Reading the interface of a minibinder against TsaE

The binder covers a largely hydrophobic surface on TsaE, a tRNA threonylcarbamoyladenosine biosynthesis protein from Acholeplasmataceae. Strands and neighbouring loops supply its leucines, valines and aromatic rings, with several acidic residues alongside.

Target sequence: MIKVITNSPEETINLGIKLGEKIKEPLVILLDGNLAAGKTTFTQGLAKGLGIKQIVNSPSYTIMKHYSSDDLELFHLDLYRLDGLGEDFDLEEYLYDAVVVIEWPFQVEELLPKEHLLIKINKISNESRQFKFIPKGEKYKEVLKCLD

Starting binder, 73 residues: SSAYQALAQAFMVMKILYRLSGNPEGAFKLFMRMLEKNPELKQFSREEYDEIMKRVGMTKKERETILKLMDEQ

The two are predicted to dock like this:
Amino acid sequence: MIKVITNSPEETINLGIKLGEKIKEPLVILLDGNLAAGKTTFTQGLAKGLGIKQIVNSPSYTIMKHYSSDDLELFHLDLYRLDGLGEDFDLEEYLYDAVVVIEWPFQVEELLPKEHLLIKINKISNESRQFKFIPKGEKYKEVLKCLD
Amino acid sequence: SSAYQALAQAFMVMKILYRLSGNPEGAFKLFMRMLEKNPELKQFSREEYDEIMKRVGMTKKERETILKLMDEQ
């Protein structure tokens, strides 16, 4: 387990970037935190670090968003948004390897892979967040070495 | 149509979680929760459901598994 404190939205974005730059293969990231905990801000950084050039400018109102880089796909699932279907979806065949980011993962605990990176995000103050990085599986432990 | 696209997205979410977990019953349960929140998606036929599952890349075995669960509702 690794703990990180950020003291601004910019630091939260940069934390996401740092992790995303080290991800070179498909994996599953679980984001556990309350509303306004910084899950979207962190995910914006993660996507940027993965090399995704699309920008998330507003709160997510959809259950799934899909982004692409040269090498990887990113699926961002927000399982709080079960009524958010039909927005920002394109019916294309997804044959590429993917990073899957799941917000609100414990609503579907029986559907979570045993190996994953769990990120617990707690709001400390208006501008500060605590991140706990909990890897399950060897590839997830290896990815976290970038944060030591 | 927008309902068709919404149904495709619901099946894509279900497919992703089905494959990540190996749990078709749990994935189908989540899909049914999505239908309860989006009741207009219940208007589609079984054949249309199968076609959309195919288009989002589900295999024949995966689609047959889900269709059997639907029939048991």

All structures and outcomes here are computed, and no experiment supports them. Each round changes the binder and compares the result with the incumbent, the best design so far, which is initially the starting sequence.

Round 1. Binder Lys37, in helix 2, rests against target Leu82 and Asp83. What does p.Lys37Asn do? Prediction: The variant ranks about level and is not carried forward. Asn37 touches the same pair, suggesting that a positive charge is not essential here, despite the nearby aspartate.

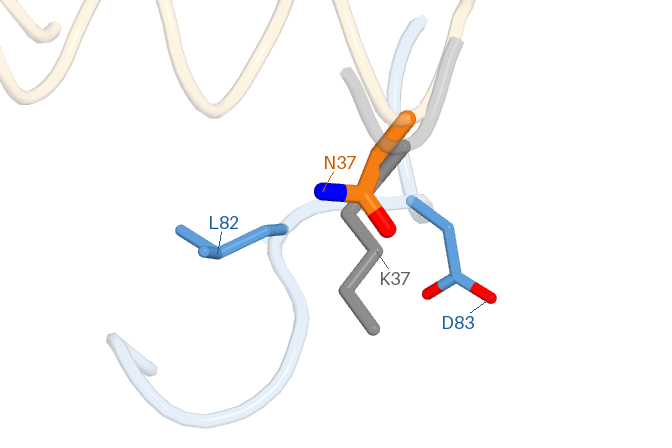
The p.Lys37Asn site with target Leu82 and Asp83; close-ups show the old side chain in gray, the new one in orange and target residues in blue. In every panel, a dashed line is a polar contact in that particular model; the text follows the consensus of the predictions, so the two can differ.

Round 2. Binder Leu17 in helix 1 contacts target Leu77 and Leu111. That same Leu111 meets the binder's loop residue Asn23 and grazes its Gly26 in helix 2. How does p.Leu17Phe + p.Asn23Tyr + p.Gly26Arg fare? Prediction: It scores below the incumbent. Phe17 additionally reaches target Leu79, Ile102 and Val108. Arg26 lies against target Glu110 and Leu111, hydrogen bonding to the former's backbone, while Tyr23 only brushes them. The added contacts do not explain the loss, though three larger side chains may crowd this patch.

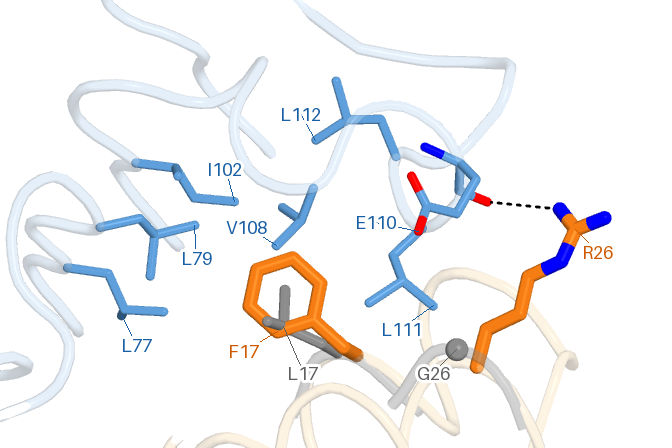
The p.Leu17Phe and p.Gly26Arg sites with target Leu77, Leu79, Ile102, Val108, Glu110 and Leu111.

Round 3. Binder Gln9, in helix 1, lies against target Ile63, Leu85 and Phe89, and hydrogen bonds to Thr62 and the backbones of Met64 and Gly86. What follows from p.Gln9Glu? Prediction: The ranking is essentially unchanged, and Gln9 stays. Glu9 keeps the packing and the Gly86 bond but loses the other two bonds, while binder Leu20 picks up target Val100. Glutamate's similar shape and ability to accept hydrogen bonds probably make it tolerable.

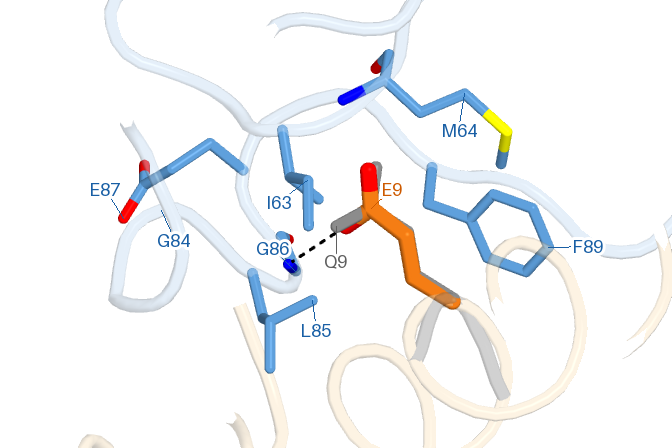
The p.Gln9Glu site with target Ile63, Met64, Leu85, Gly86 and Phe89.

Round 4. Binder Gln5 in helix 1 skims target Phe89 and Leu91. In binder helix 2, Gly26 grazes target Leu111 and Arg33 leans on target Leu82. Where does p.Gln5Glu + p.Gly26Asn + p.Arg33Lys rank? Prediction: Far lower. Glu5 and Lys33 touch what their predecessors did, and Asn26 settles against target Glu110 and Leu111. However, binder Asn23 loses target Leu111, and binder Leu30 loses target Val108. A side chain at position 26 may push its neighbours away, as might also fit round 2, but neither round isolates it.

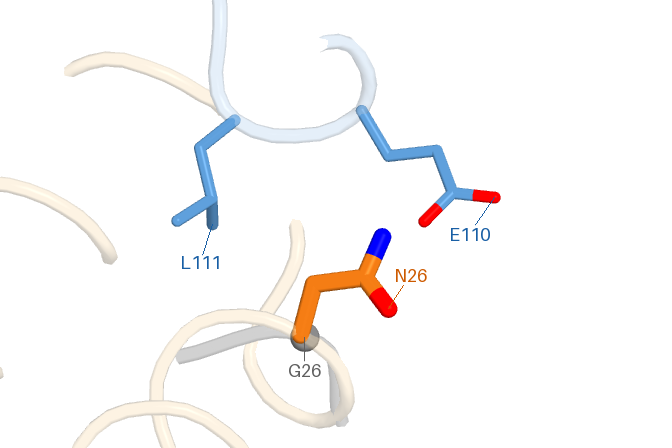
The p.Gly26Asn site with target Glu110 and Leu111.

Round 5. Binder Gln5 lightly touches target Phe89 and Leu91, as binder Leu41 in helix 3 does target Leu85. What is the effect of p.Gln5Phe + p.Leu41Trp? Prediction: The pair is predicted to destabilize the complex. Phe5 now contacts target Leu91 and Trp41 contacts target Leu85, but binder Ala10 and Asn38 both lose Leu85. Asn38 also loses its hydrogen bond to the target's Leu82 backbone. The added bulk seems to displace existing contacts.

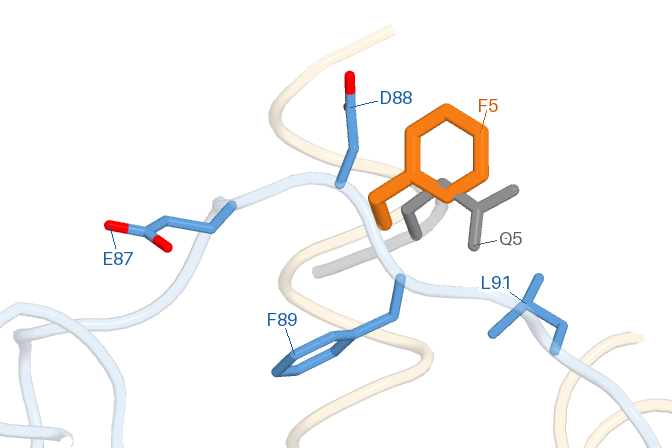
The p.Gln5Phe site with target Phe89 and Leu91.

Round 6. Binder Gln9 combines packing with hydrogen bonds to target Thr62, Met64 and Gly86. How does p.Gln9Tyr compare? Prediction: It brings a large predicted loss, and the binder cannot be placed reliably. A rigid ring probably fits poorly in a space that accepts the slimmer glutamine or glutamate.

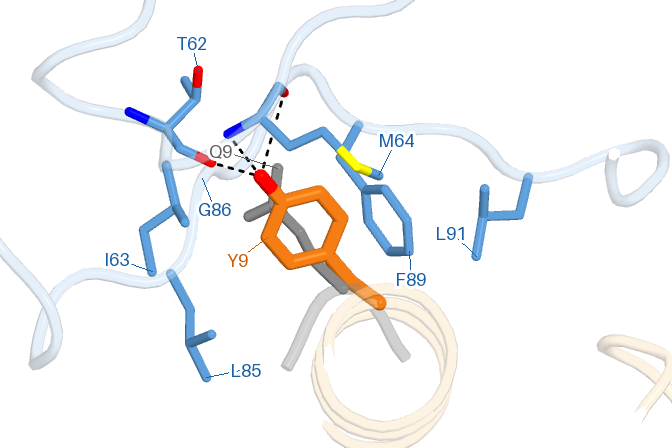
The p.Gln9Tyr site with target Thr62, Ile63, Met64, Leu85, Gly86 and Phe89.

Round 7. Binder Leu17 meets target Leu77 and Leu111. Binder Asn38, in a loop, touches target Leu85 and hydrogen bonds to the Leu82 backbone. What happens with p.Leu17Glu + p.Asn38Tyr? Prediction: The variant scores far below the incumbent, with its position on the target uncertain. Burying a charge among leucines could be costly, as could replacing a compact hydrogen-bonding amide with a ring. The two effects cannot be separated.

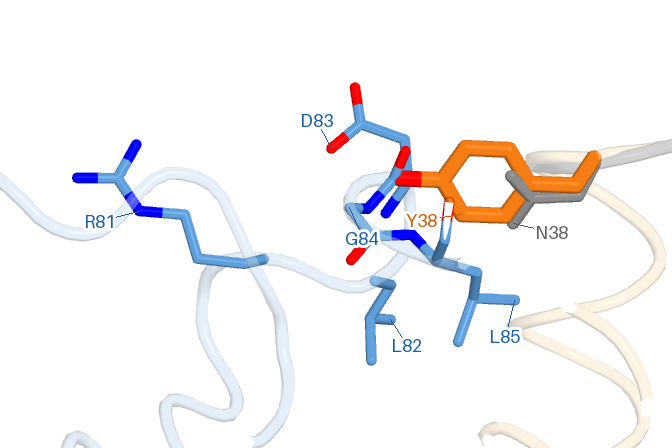
The p.Asn38Tyr site, laid onto the earlier design's pose, with target Leu82, Asp83, Gly84 and Leu85.

Round 8. Binder Ala8 in helix 1 sits against target Phe89 and Leu91, and binder Ala27 in helix 2 just reaches target Leu111. What comes of p.Ala8Leu + p.Ala27Arg? Prediction: A steep predicted loss, with no dependable model of the complex. Either alanine may occupy a gap too narrow for a longer side chain.

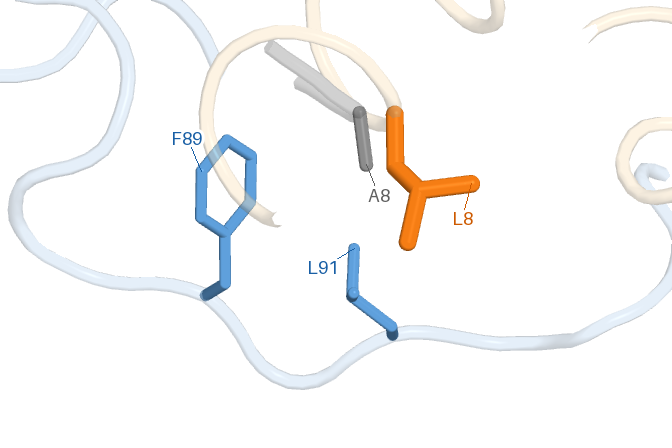
The p.Ala8Leu site with target Phe89 and Leu91.

Round 9. Along binder helix 1, Ala6 touches target Leu85, Gln9 bonds to target Thr62, Met64 and Gly86, and Val13 meets target Ile63 and Met64. How does p.Ala6Val + p.Gln9Ile + p.Val13Leu rank? Prediction: Much lower, and no trustworthy arrangement emerges. Isoleucine has no side-chain hydrogen bonds to offer, and the other two changes add volume to the contact face. Any of these could contribute.

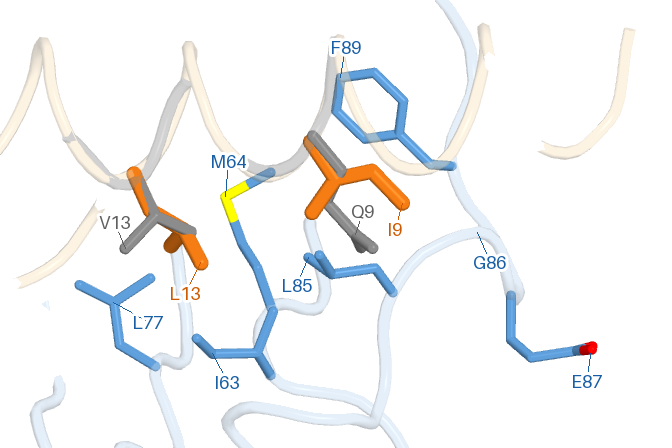
The p.Gln9Ile and p.Val13Leu sites, laid onto the earlier design's pose, with target Ile63, Met64, Leu85, Gly86 and Phe89.

Round 10. Binder Ser21, in helix 1, lies against target Leu111. What does p.Ser21Tyr do? Prediction: This single change is predicted to destabilize the complex severely, leaving the binding mode unresolved. Tyrosine can pack well on leucine, but there is probably too little room for it here.

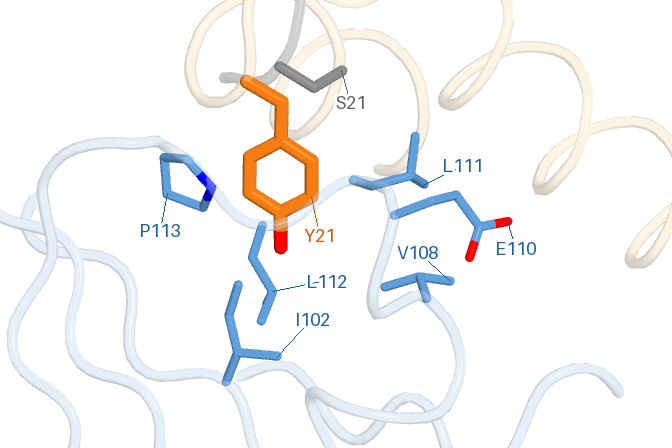
The p.Ser21Tyr site with target Val108, Glu110, Leu111, Leu112 and Pro113.

Round 11. Binder Leu17 and Ser21 share target Leu111, and Leu17 also contacts target Leu77. Where does p.Leu17Lys + p.Ser21Thr land? Prediction: Far below the incumbent, without a credible docked structure. Like glutamate in round 7, lysine would bring a charge into a hydrophobic patch, although threonine's extra methyl group might also crowd position 21.

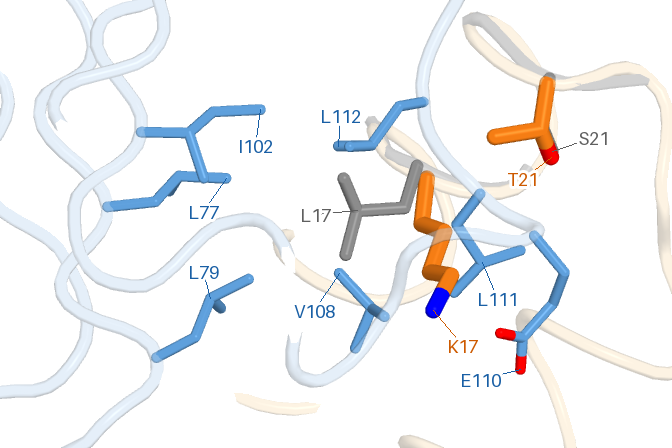
The p.Leu17Lys and p.Ser21Thr sites, laid onto the earlier design's pose, with target Leu77, Leu79, Ile102, Val108 and Leu111.

Round 12. Binder Gln9 bonds to target Thr62, Met64 and Gly86, while binder Ser21 and, faintly, Ala27 touch target Leu111. What results from p.Gln9Leu + p.Ser21Leu + p.Ala27Tyr? Prediction: The design ranks far lower, and its placement is unreliable. Losing the polar tip at position 9 and enlarging two small residues near target Leu111 are both plausible causes.

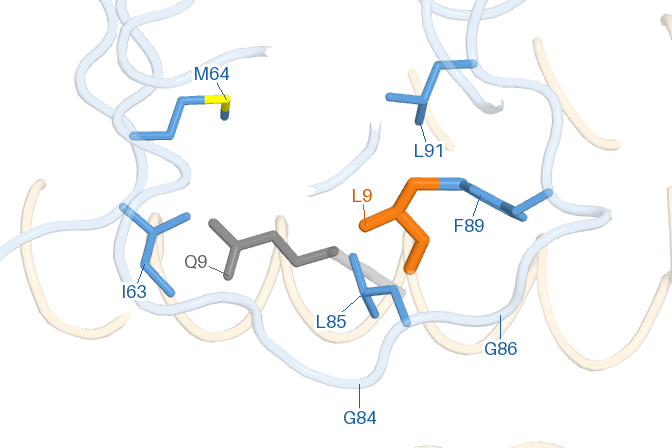
The p.Gln9Leu site with target Ile63, Met64, Leu85, Gly86 and Phe89.

Round 13. Binder Ala8 contacts target Phe89 and Leu91. In the binder's loops, Asn23 meets target Leu111, and Asn38 meets target Leu85 and the Leu82 backbone. How does p.Ala8Val + p.Asn23Asp + p.Asn38Tyr score? Prediction: Far below the incumbent, with the pose left in doubt. Tyr38 recurs from round 7, making it a suspect, but branching at position 8 or a negative charge near target Glu110 could also matter.

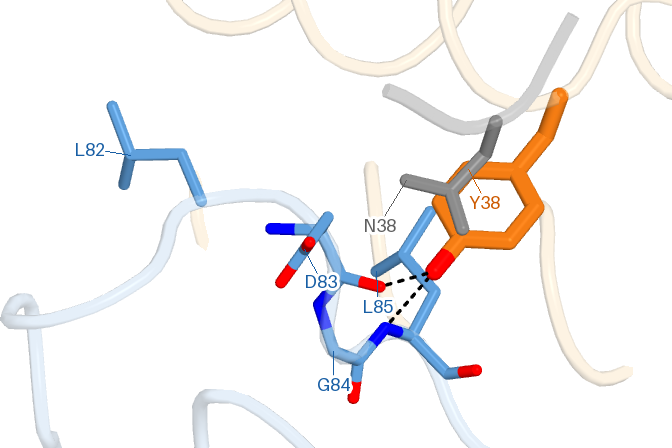
The p.Asn38Tyr site with target Leu82, Asp83, Gly84 and Leu85.

Round 14. Binder Ala8 faces target Phe89 and Leu91, and binder Val13 faces target Ile63 and Met64. What is expected of p.Ala8Val + p.Val13Ser? Prediction: A large predicted loss, and the partners adopt no convincing arrangement. Serine would give up hydrophobic packing, while valine may overfill position 8, as in the other variants that enlarge it.

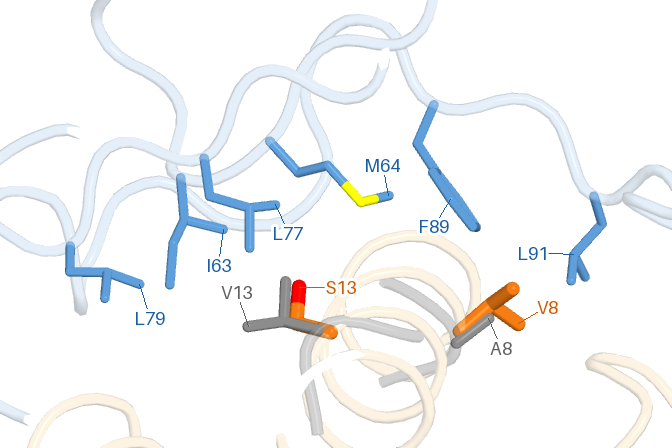
The p.Val13Ser and p.Ala8Val sites, laid onto the earlier design's pose, with target Ile63, Met64, Phe89 and Leu91.

Round 15. Binder Lys15 in helix 1, Ile52 in helix 4 and Thr59 in a loop have no consistent target contacts. How does p.Lys15Leu + p.Ile52Val + p.Thr59Ser compare? Prediction: It scores above the incumbent and replaces it. Leu15 brushes target Tyr94, while Val52 and Ser59 remain out of steady contact. So little new contact hardly explains the gain. Leucine may extend the hydrophobic face, or the changes may adjust the binder's own packing.

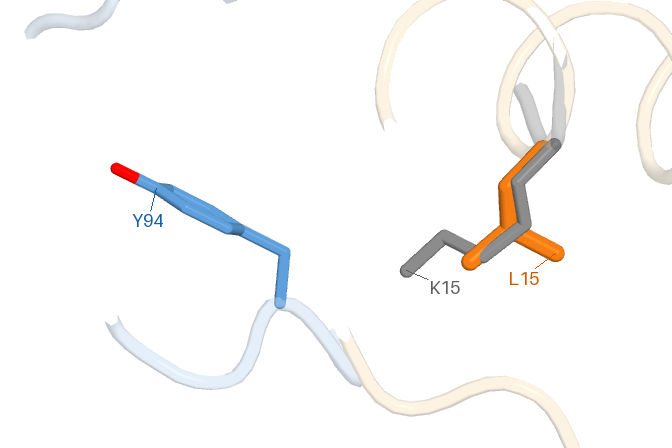
The p.Lys15Leu site with target Tyr94.

Round 16. In the new incumbent, binder Lys37 still rests against target Leu82 and Asp83. What does p.Lys37Asn do in this setting? Prediction: It is predicted to stabilize the complex and is kept. Asn37 has the same partners, but binder Met12, Leu15 and Ile16 all gain contact with target Tyr96. A subtle repositioning of the binder may be responsible. The contrast with round 1 suggests that a change's value depends on the surrounding sequence.

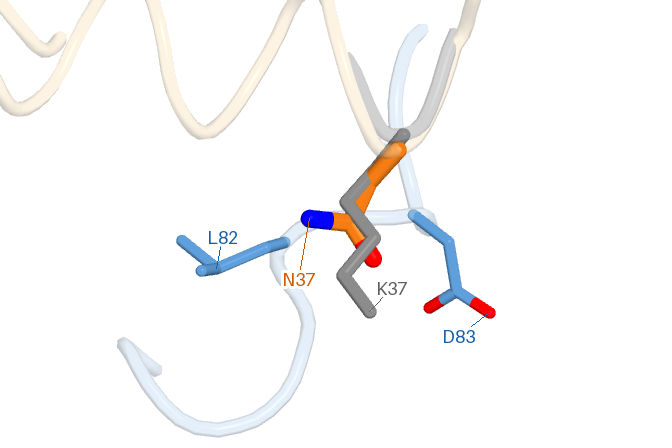
The p.Lys37Asn site with target Leu82 and Asp83.

Round 17. Binder Met12, in helix 1, contacts target Met64, Phe75, Phe89, Tyr94 and Tyr96, while binder Asn37 meets target Leu82 and Asp83. Where does p.Met12Ile + p.Asn37Gln rank? Prediction: Higher, and it becomes the incumbent. Ile12 keeps all those partners except Phe75, and Gln37 keeps both. Binder Gln5 gains target Phe89, and binder Leu30 and Met34 gain target Leu82. Meanwhile, binder Ala8, Gln9 and Ala10 lose packing with target Phe89, Met64 and Leu85, respectively. The interface may settle into a better fit, though neither change can take sole credit.

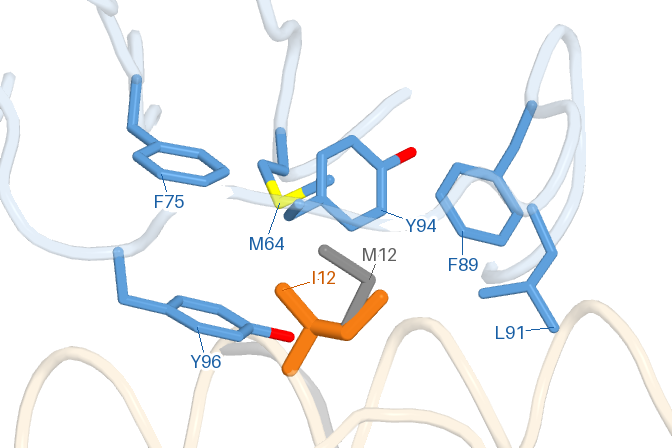
The p.Met12Ile site with target Met64, Phe75, Phe89, Tyr94 and Tyr96.

Round 18. Binder Arg55, in helix 4, lies against target Leu91. What follows from p.Arg55Asn? Prediction: A large predicted loss, so Arg55 stays. Asn55 makes no lasting target contact, and binder Asn38 loses both its packing on target Asp83 and its hydrogen bond to the target's Leu85 backbone. Asparagine is probably too short to cover the leucine as arginine's long chain does.

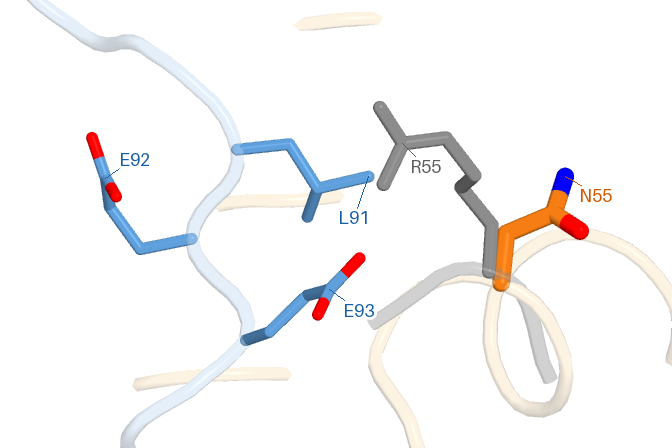
The p.Arg55Asn site with target Leu91, Glu92 and Glu93.

The best design is the one from round 17, carrying p.Met12Ile + p.Lys15Leu + p.Lys37Gln + p.Ile52Val + p.Thr59Ser. It ranks far higher than the start, and its interface is predicted with confidence.

Final binder: SSAYQALAQAFIVMLILYRLSGNPEGAFKLFMRMLEQNPELKQFSREEYDEVMKRVGMSKKERETILKLMDEQ

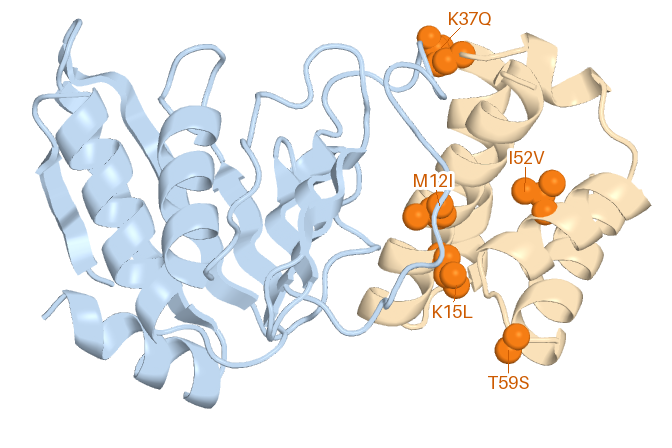
The whole final complex, with the target pale blue, the binder pale orange and side chains that differ from the start as orange spheres.

For this target, the predictions favor a hydrophobic face on binder helix 1. Ile12, Leu15 and Ile16 meet target Tyr96, Val13 covers target Ile63 and Met64, Leu17 spans target Leu77 and Leu111, and Leu20 reaches target Val28, Val100 and Pro113. From binder helix 2, Leu30 and Met34 add nonpolar packing around target Leu82.

They also favor polar side chains where the target offers its backbone: binder Gln9 for target Gly86, and binder Asn38 for target Leu82, Gly84 and Leu85. A neutral amide suits binder position 37 in the later designs, and the long Arg55 suits target Leu91.

The clearest things to avoid, each tested alone, are tyrosine at binder position 9 or 21 and asparagine at 55. More tentatively, because the evidence comes from combined changes, the predictions favor keeping binder positions 6, 8, 26 and 27 small, position 13 as valine, position 17 uncharged and position 38 free of a bulky ring.